The target is bacterial dihydrofolate reductase.

Target sequence: MITKISIIAAMAENRTIGKDNKLPWDIPEDLSYFKKVTMGKPLLMGRKTFESIVEQLGKPLPGRTNIVLSERGFKAGNTMVMDNFDKAIHEAKKLAKDGGFDEMMVIGGRQLYEQALRVADRIYLTEVHAEYEGDSWFPKLGSEWKEVSREDRNDTDPPISFTVLERP

Starting minibinder sequence: MAGLTHAEKKAAFIRRFPAAARLSPRSLLWVLVMFADEIFELDESGEDEEELEELVEEAEEIIERLLRQ

Predicted structure:
């Protein structure tokens, strides 16, 4: 079984993905989608993303192994700290396979998305149909990425679309 | 719990955990998305009372922690 390397992200029309290490928006439907797509799967994230999640939720993301790319160690329940991207990807793929999943998930931030785009097979990309001021942006994608799925949600504020992109 | 809107889940969660009304909107959103469905499903089903008790205790602890920061 070949385990995919998947990115999950949400971006505004102007490609903003963050401000002050947090999403600039609060869209319940997107956070629920994030939970649904990621539940049970190993997650790879940067240290600042991990700290932001703990600040907002009070703990690491439950039900999923949180793999944090960081040079400094620390301990938390379902959390692993690793200092090498390639080793973290390898471990995440092993955990996904052992858990019966066909993918591991990269959840941000910008620097980690840049690294992951070199090797990723799939992107779950929520398009937030509004512009937001920010300090972090999703990298532009090459033409090899093809949209294979789209679900428009016009019942959210702002409207959003859940897209899935893949490349050969 | 199928069919409940976010607003309905929020109201039900605050009835169950009154202190959650004092959380910032963003923290409340995260806590709702991560915990509410599981708590309500276990409570409604009546199964796995021990798991429900653990989730309720975890939610209470998290709400208290968030209110102190």

All structures and binding outcomes here are computational estimates, and none has been measured.

## Mutant 1: Leu29 and Leu66

The binder takes methionine in place of Leu29, which rests against target Asp26, Pro28 and Leu31, and tyrosine in place of Leu66, which meets target Leu57 and Gly58. The pair is disfavored by the calculation, so the starting design remains the parent sequence. Met29 adds target Ile27, while Tyr66 trades its packing for a hydrogen bond to the target's Gln56 backbone. Contacts lost by binder Arg26, Ser27 and Trp30 may contribute to the decline.

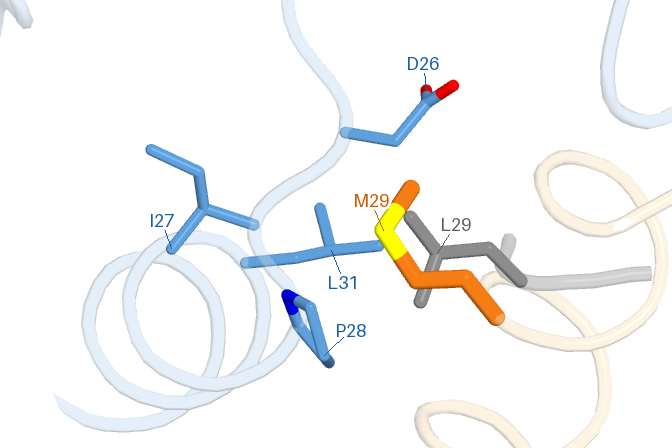
Methionine (orange) in place of Leu29 (gray), with target Asp26, Ile27, Pro28 and Leu31 (blue). Throughout, dashed lines are the polar contacts of just the one model drawn; a bond that most other predictions lack is treated as absent in the text.

## Mutant 2: Val33 and Arg65

Glutamine stands in place of Val33, which touches target Leu31 and Ser32, and serine in place of Arg65, which hydrogen-bonds to the target's Gly58 backbone. This mutant is far less likely to bind, by the model. No reliable complex emerges, and the two effects cannot be separated.

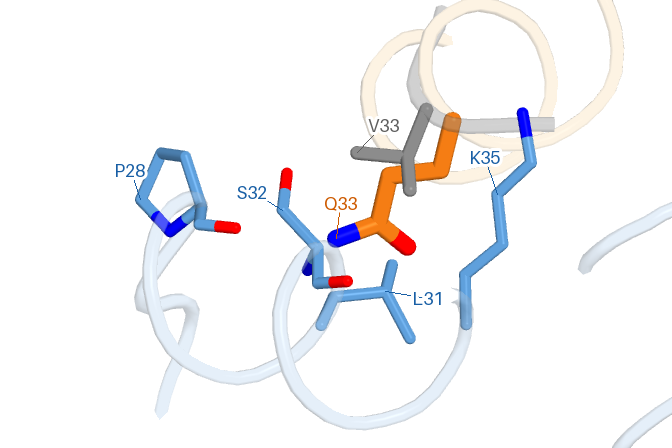
Glutamine in place of Val33, overlaid on the parent pose near target Leu31 and Ser32.

## Mutant 3: Ser27 and Leu66

Binder Ser27 hydrogen-bonds to the target's Gln56 backbone, and Leu66 lies against target Leu57 and Gly58. With aspartate in place of Ser27 and phenylalanine in place of Leu66, the design underperforms badly in silico. Its placement is uncertain, but a carboxylate facing a backbone carbonyl, or an oversized ring, could be responsible.

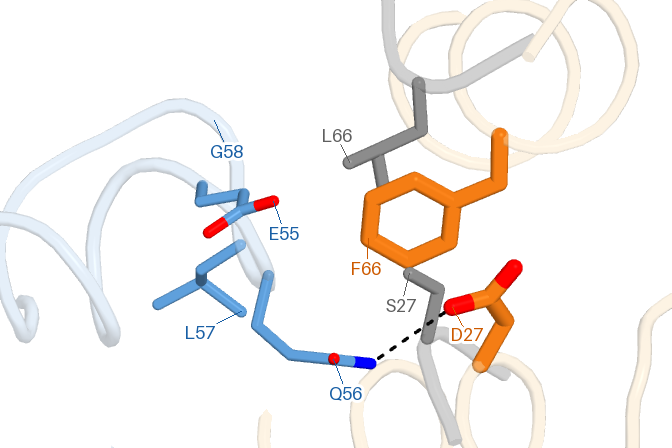
Aspartate in place of Ser27 and phenylalanine in place of Leu66, with target Glu55 through Gly58.

## Mutant 4: Met34

Lysine goes in place of Met34, which nestles among target Leu31, Lys35, Leu57 and Leu61. Predicted binding is much weaker. The model finds no dependable arrangement, plausibly because a positive charge suits neither the leucines nor the neighboring lysine.

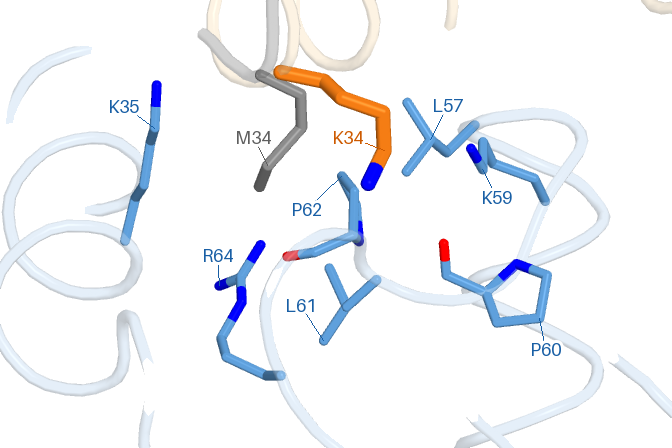
Lysine in place of Met34, overlaid on the parent pose near target Lys35, Leu57 and Leu61.

## Mutant 5: Met34

Isoleucine in place of Met34 puts a branched side chain against the same leucines. It is disfavored by the calculation. Ile34 touches only target Leu57 and Pro62, suggesting that this site needs methionine's reach and flexibility as well as its nonpolar character.

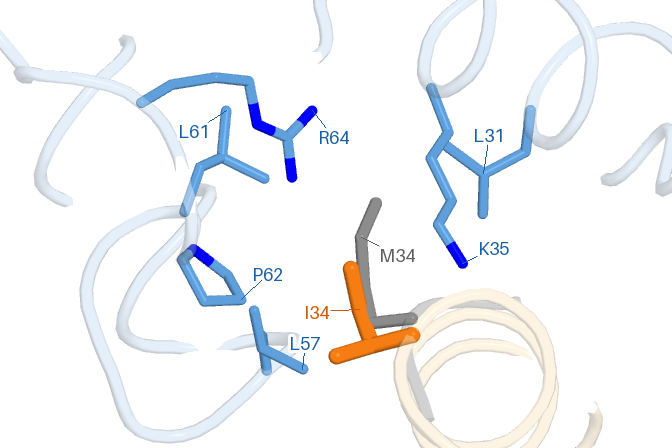
Isoleucine in place of Met34, with target Leu31, Leu57, Leu61 and Pro62.

## Mutant 6: Leu32

Tyrosine is set in place of Leu32, which has no consistent contact with the target. The mutant is predicted to bind more tightly and becomes the parent sequence. Tyr32 only grazes target Pro28, and binder His6 gains target Glu29, changes too small to explain the result clearly.

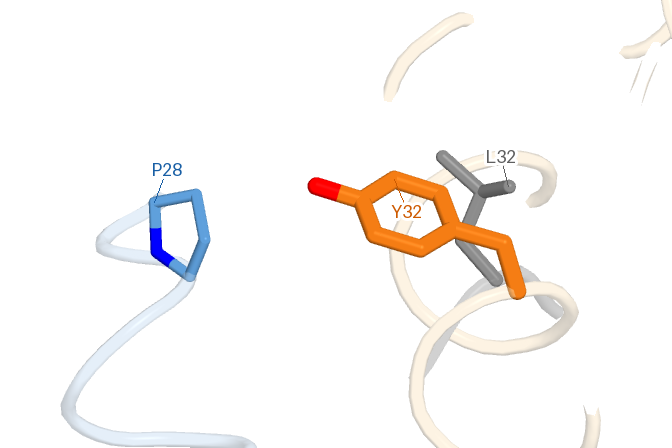
Tyrosine in place of Leu32, with target Pro28.

## Mutant 7: Val33

Aspartate in place of Val33 alters the side chain facing target Leu31 and Ser32. The calculation strongly disfavors it. No trustworthy pose results, probably because burying a carboxylate against leucine strips away its water without compensation.

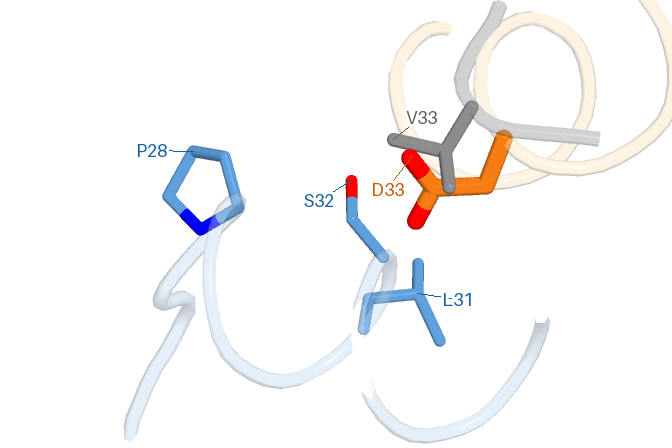
Aspartate in place of Val33, overlaid on the parent pose near target Pro28, Leu31 and Ser32.

## Mutant 8: Arg26

Binder Arg26 forms a salt bridge with target Asp26, hydrogen-bonds to the target's Leu23 backbone and touches its Gln56. Lysine in place of Arg26 leaves predicted binding about the same and is not kept. It preserves the salt bridge and bonds to the backbones of target Leu23 and Trp25, apparently doing much the same job.

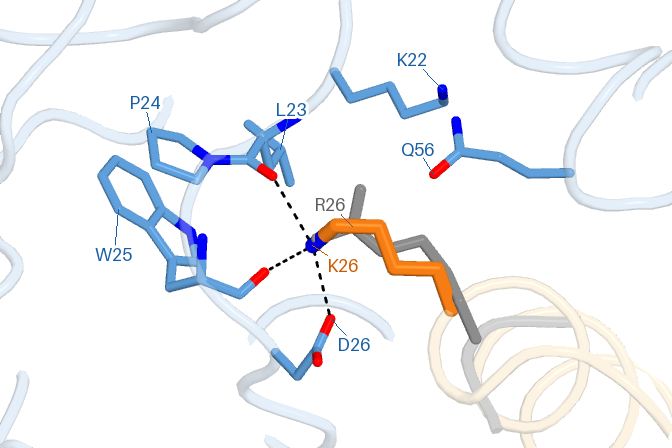
Lysine in place of Arg26, with target Leu23, Trp25 and Asp26.

## Mutant 9: Arg26

Asparagine in place of Arg26 offers those same partners a shorter, neutral side chain. It underperforms in silico. Asn26 merely brushes target Lys22 and Gln56. Although binder Trp30 gains target Leu61, this seemingly cannot repay the lost bonds and packing.

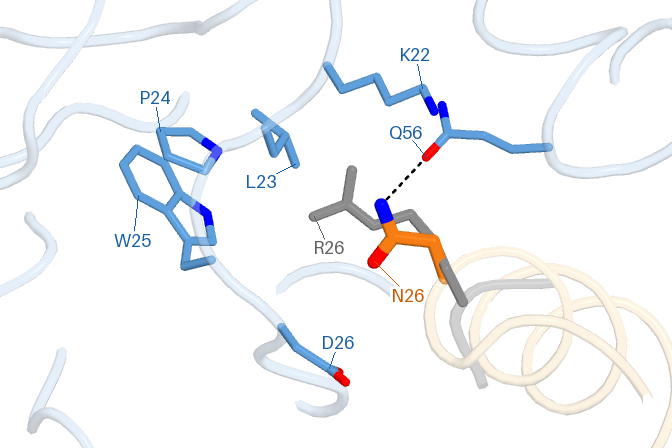
Asparagine in place of Arg26, with target Lys22, Asp26 and Gln56.

## Mutant 10: Val33

Leucine in place of Val33 adds one carbon beside target Leu31 and Ser32. The mutant is predicted to bind far more weakly. Leu33 keeps a backbone hydrogen bond to target Lys35 but exchanges target Ser32 for Pro28, while binder Met34 shifts from target Leu31 to Pro62. The extra bulk may disturb a close fit.

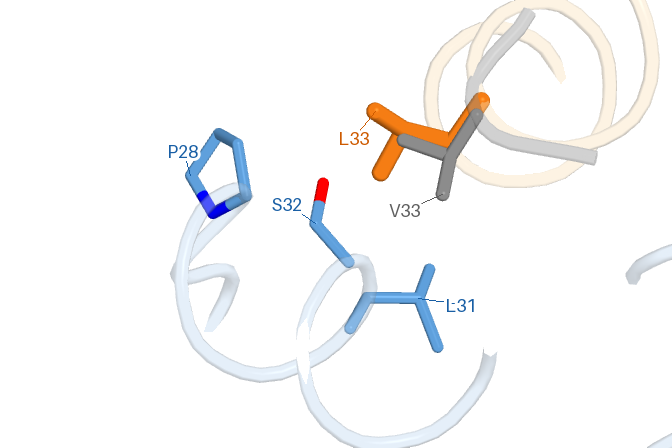
Leucine in place of Val33, with target Pro28, Leu31 and Ser32.

## Mutant 11: Leu29 and Phe35

Phenylalanine goes in place of Leu29, which contacts target Asp26, Pro28 and Leu31, and methionine in place of Phe35, which skims target Lys35. The calculation shows no clear preference, and the parent sequence stays. Phe29 adds target Ile27, binder Met34 gains target Phe34, and Met35 makes no lasting contact. Position 29 appears to have room for a ring.

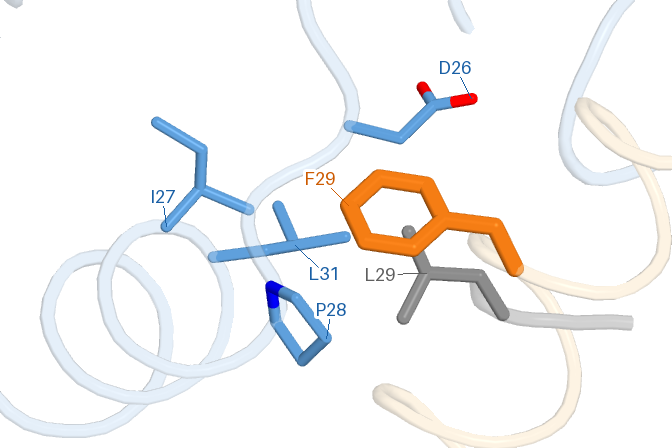
Phenylalanine in place of Leu29, with target Asp26, Ile27, Pro28 and Leu31.

## Mutant 12: His6 and Trp30

This mutant has glutamate in place of His6, which touches target Pro28 and Glu29, and methionine in place of Trp30, which spans target Leu31, Ile53, Gln56 and Leu57. It is less likely to bind, by the model. Glu6 adds a hydrogen bond to target Ser32, but Met30 loses target Leu31 and Ile53, and binder Met34 loses target Leu31 and Leu57. Thinner hydrophobic packing is a plausible cause, though neither mutation is tested alone.

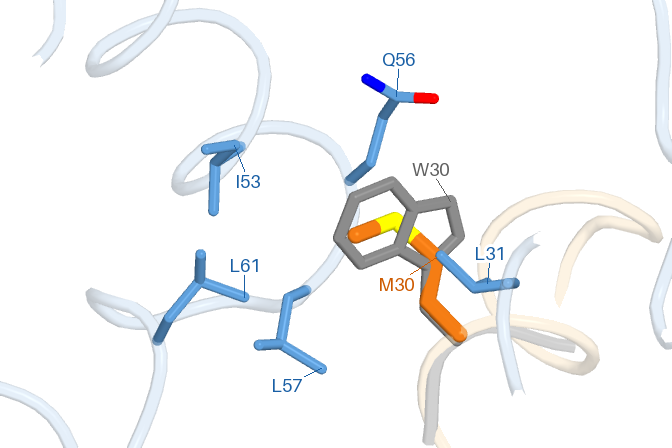
Methionine in place of Trp30, with target Leu31, Ile53, Gln56 and Leu57.

## Mutant 13: Arg65

Histidine is put in place of Arg65, the hydrogen-bond partner of the target's Gly58 backbone. The mutant performs about equally in silico and is set aside. His65 scarcely reaches that glycine, so the bond seems dispensable.

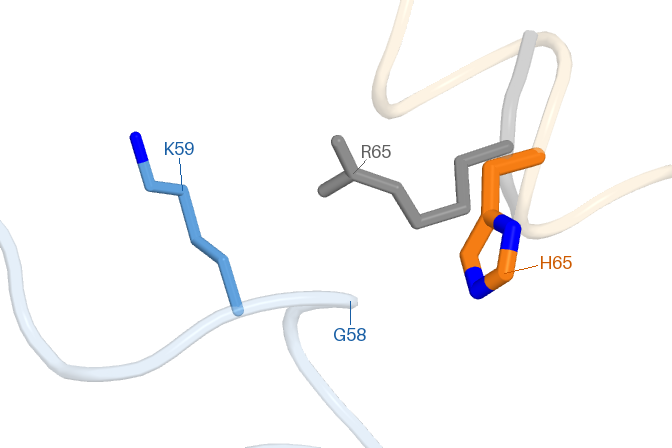
Histidine in place of Arg65, with target Gly58 and Lys59.

## Mutant 14: Ser27 and Val31

Threonine stands in place of Ser27, which bonds to the target's Gln56 backbone, and lysine in place of Val31, which lightly touches target Leu57. The combination is heavily disfavored by the calculation. With no credible complex to inspect, crowding at 27 and charge near leucine at 31 both remain possible causes.

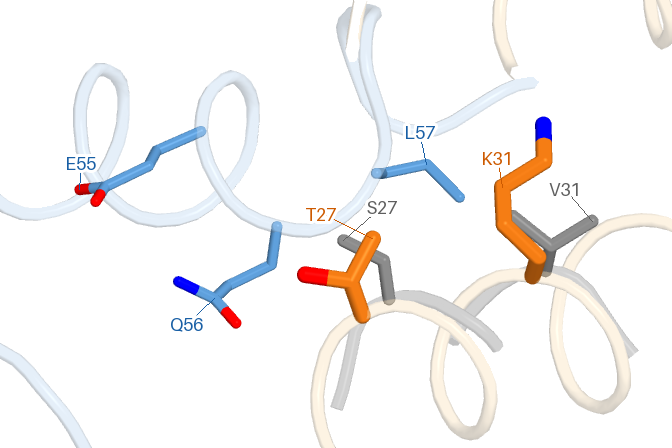
Threonine in place of Ser27 and lysine in place of Val31, with target Glu55, Gln56 and Leu57.

## Mutant 15: Leu29

Threonine in place of Leu29 presents a small polar side chain to target Asp26, Pro28 and Leu31. It outperforms the parent sequence in silico and is carried forward. Thr29 gives up target Leu31 but hydrogen-bonds to target Asp26, which loses its salt bridge with binder Arg26. A hydroxyl may suit this carboxylate better than the hydrophobic residues tried here.

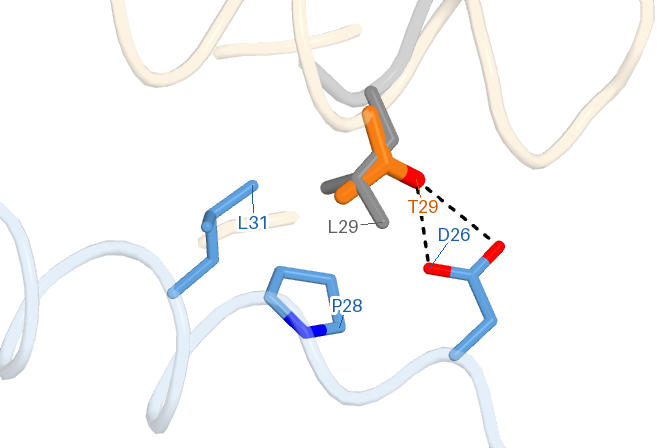
Threonine in place of Leu29, with target Asp26, Pro28 and Leu31.

## Mutant 16: Arg26 and Ile62

Isoleucine goes in place of Arg26, now contacting target Leu23, Trp25 and Gln56, and arginine in place of Ile62, which leans on target Lys59. The pair is favored by the calculation, and both mutations join the parent sequence. Ile26 rests against target Asp26. Arg62 hydrogen-bonds to the backbones of target Leu57, Lys59 and Pro60, and binder Glu61 gains a salt bridge to target Lys59. This network may secure the target loop.

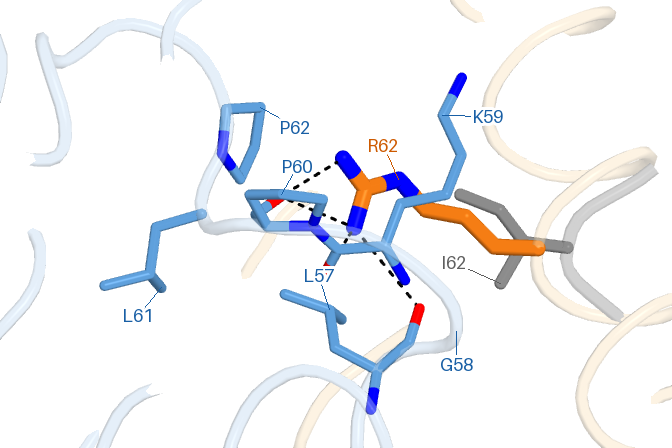
Arginine in place of Ile62, with target Leu57, Lys59 and Pro60.

## Mutant 17: Arg62

Isoleucine in place of Arg62 restores the earlier residue beside that loop while retaining Ile26. The mutant is predicted to bind more weakly. Ile62 touches only target Lys59, and both the backbone bonds and the salt bridge from binder Glu61 disappear. This isolates a contribution from Arg62, probably through its several hydrogen-bond donors.

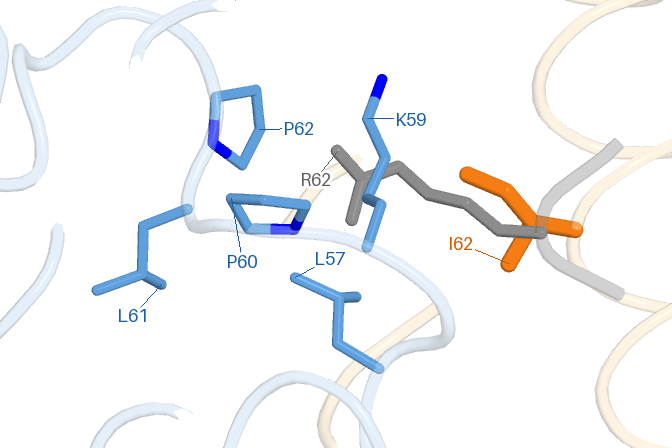
Isoleucine in place of Arg62, with target Leu57, Lys59 and Pro60.

## The final design

Mutant 16 is the best overall and is predicted to bind far more tightly than the start, with a confidently modelled interface. It carries Ile26, Thr29, Tyr32 and Arg62.

Final sequence: MAGLTHAEKKAAFIRRFPAAARLSPISLTWVYVMFADEIFELDESGEDEEELEELVEEAEERIERLLRQ

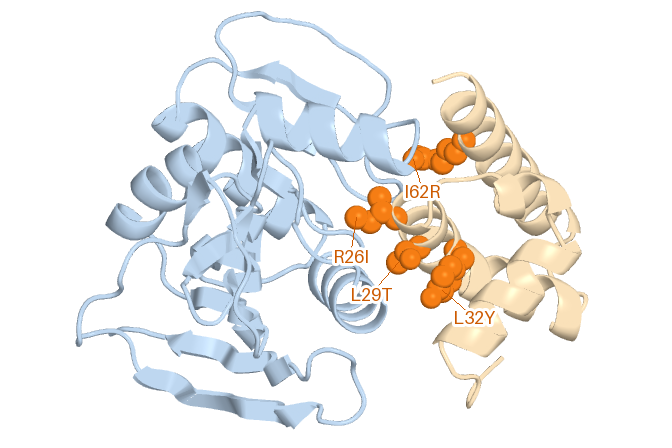
The final complex, with the target pale blue, the binder pale orange and side chains that differ from the start as orange spheres.

The predictions favor a hydrophobic center on the binder's third helix: broad Trp30, compact Val33 and flexible Met34, together covering the target surface around Leu31 and Leu57. Around it they favor hydrogen-bond donors, with Thr29 facing target Asp26 and Arg62 reaching from the fourth helix to the target backbone at Leu57 to Pro60. Tyr32 helps for unclear reasons, and Ser27 seems worth retaining, although it, like Trp30, changes only in double mutants.

Binder position 65 tolerates histidine, and position 26 accepts lysine or, alongside Thr29 and Arg62, isoleucine. The calculations argue against asparagine at 26, aspartate or added bulk at 33, and lysine or the shorter, branched isoleucine at 34.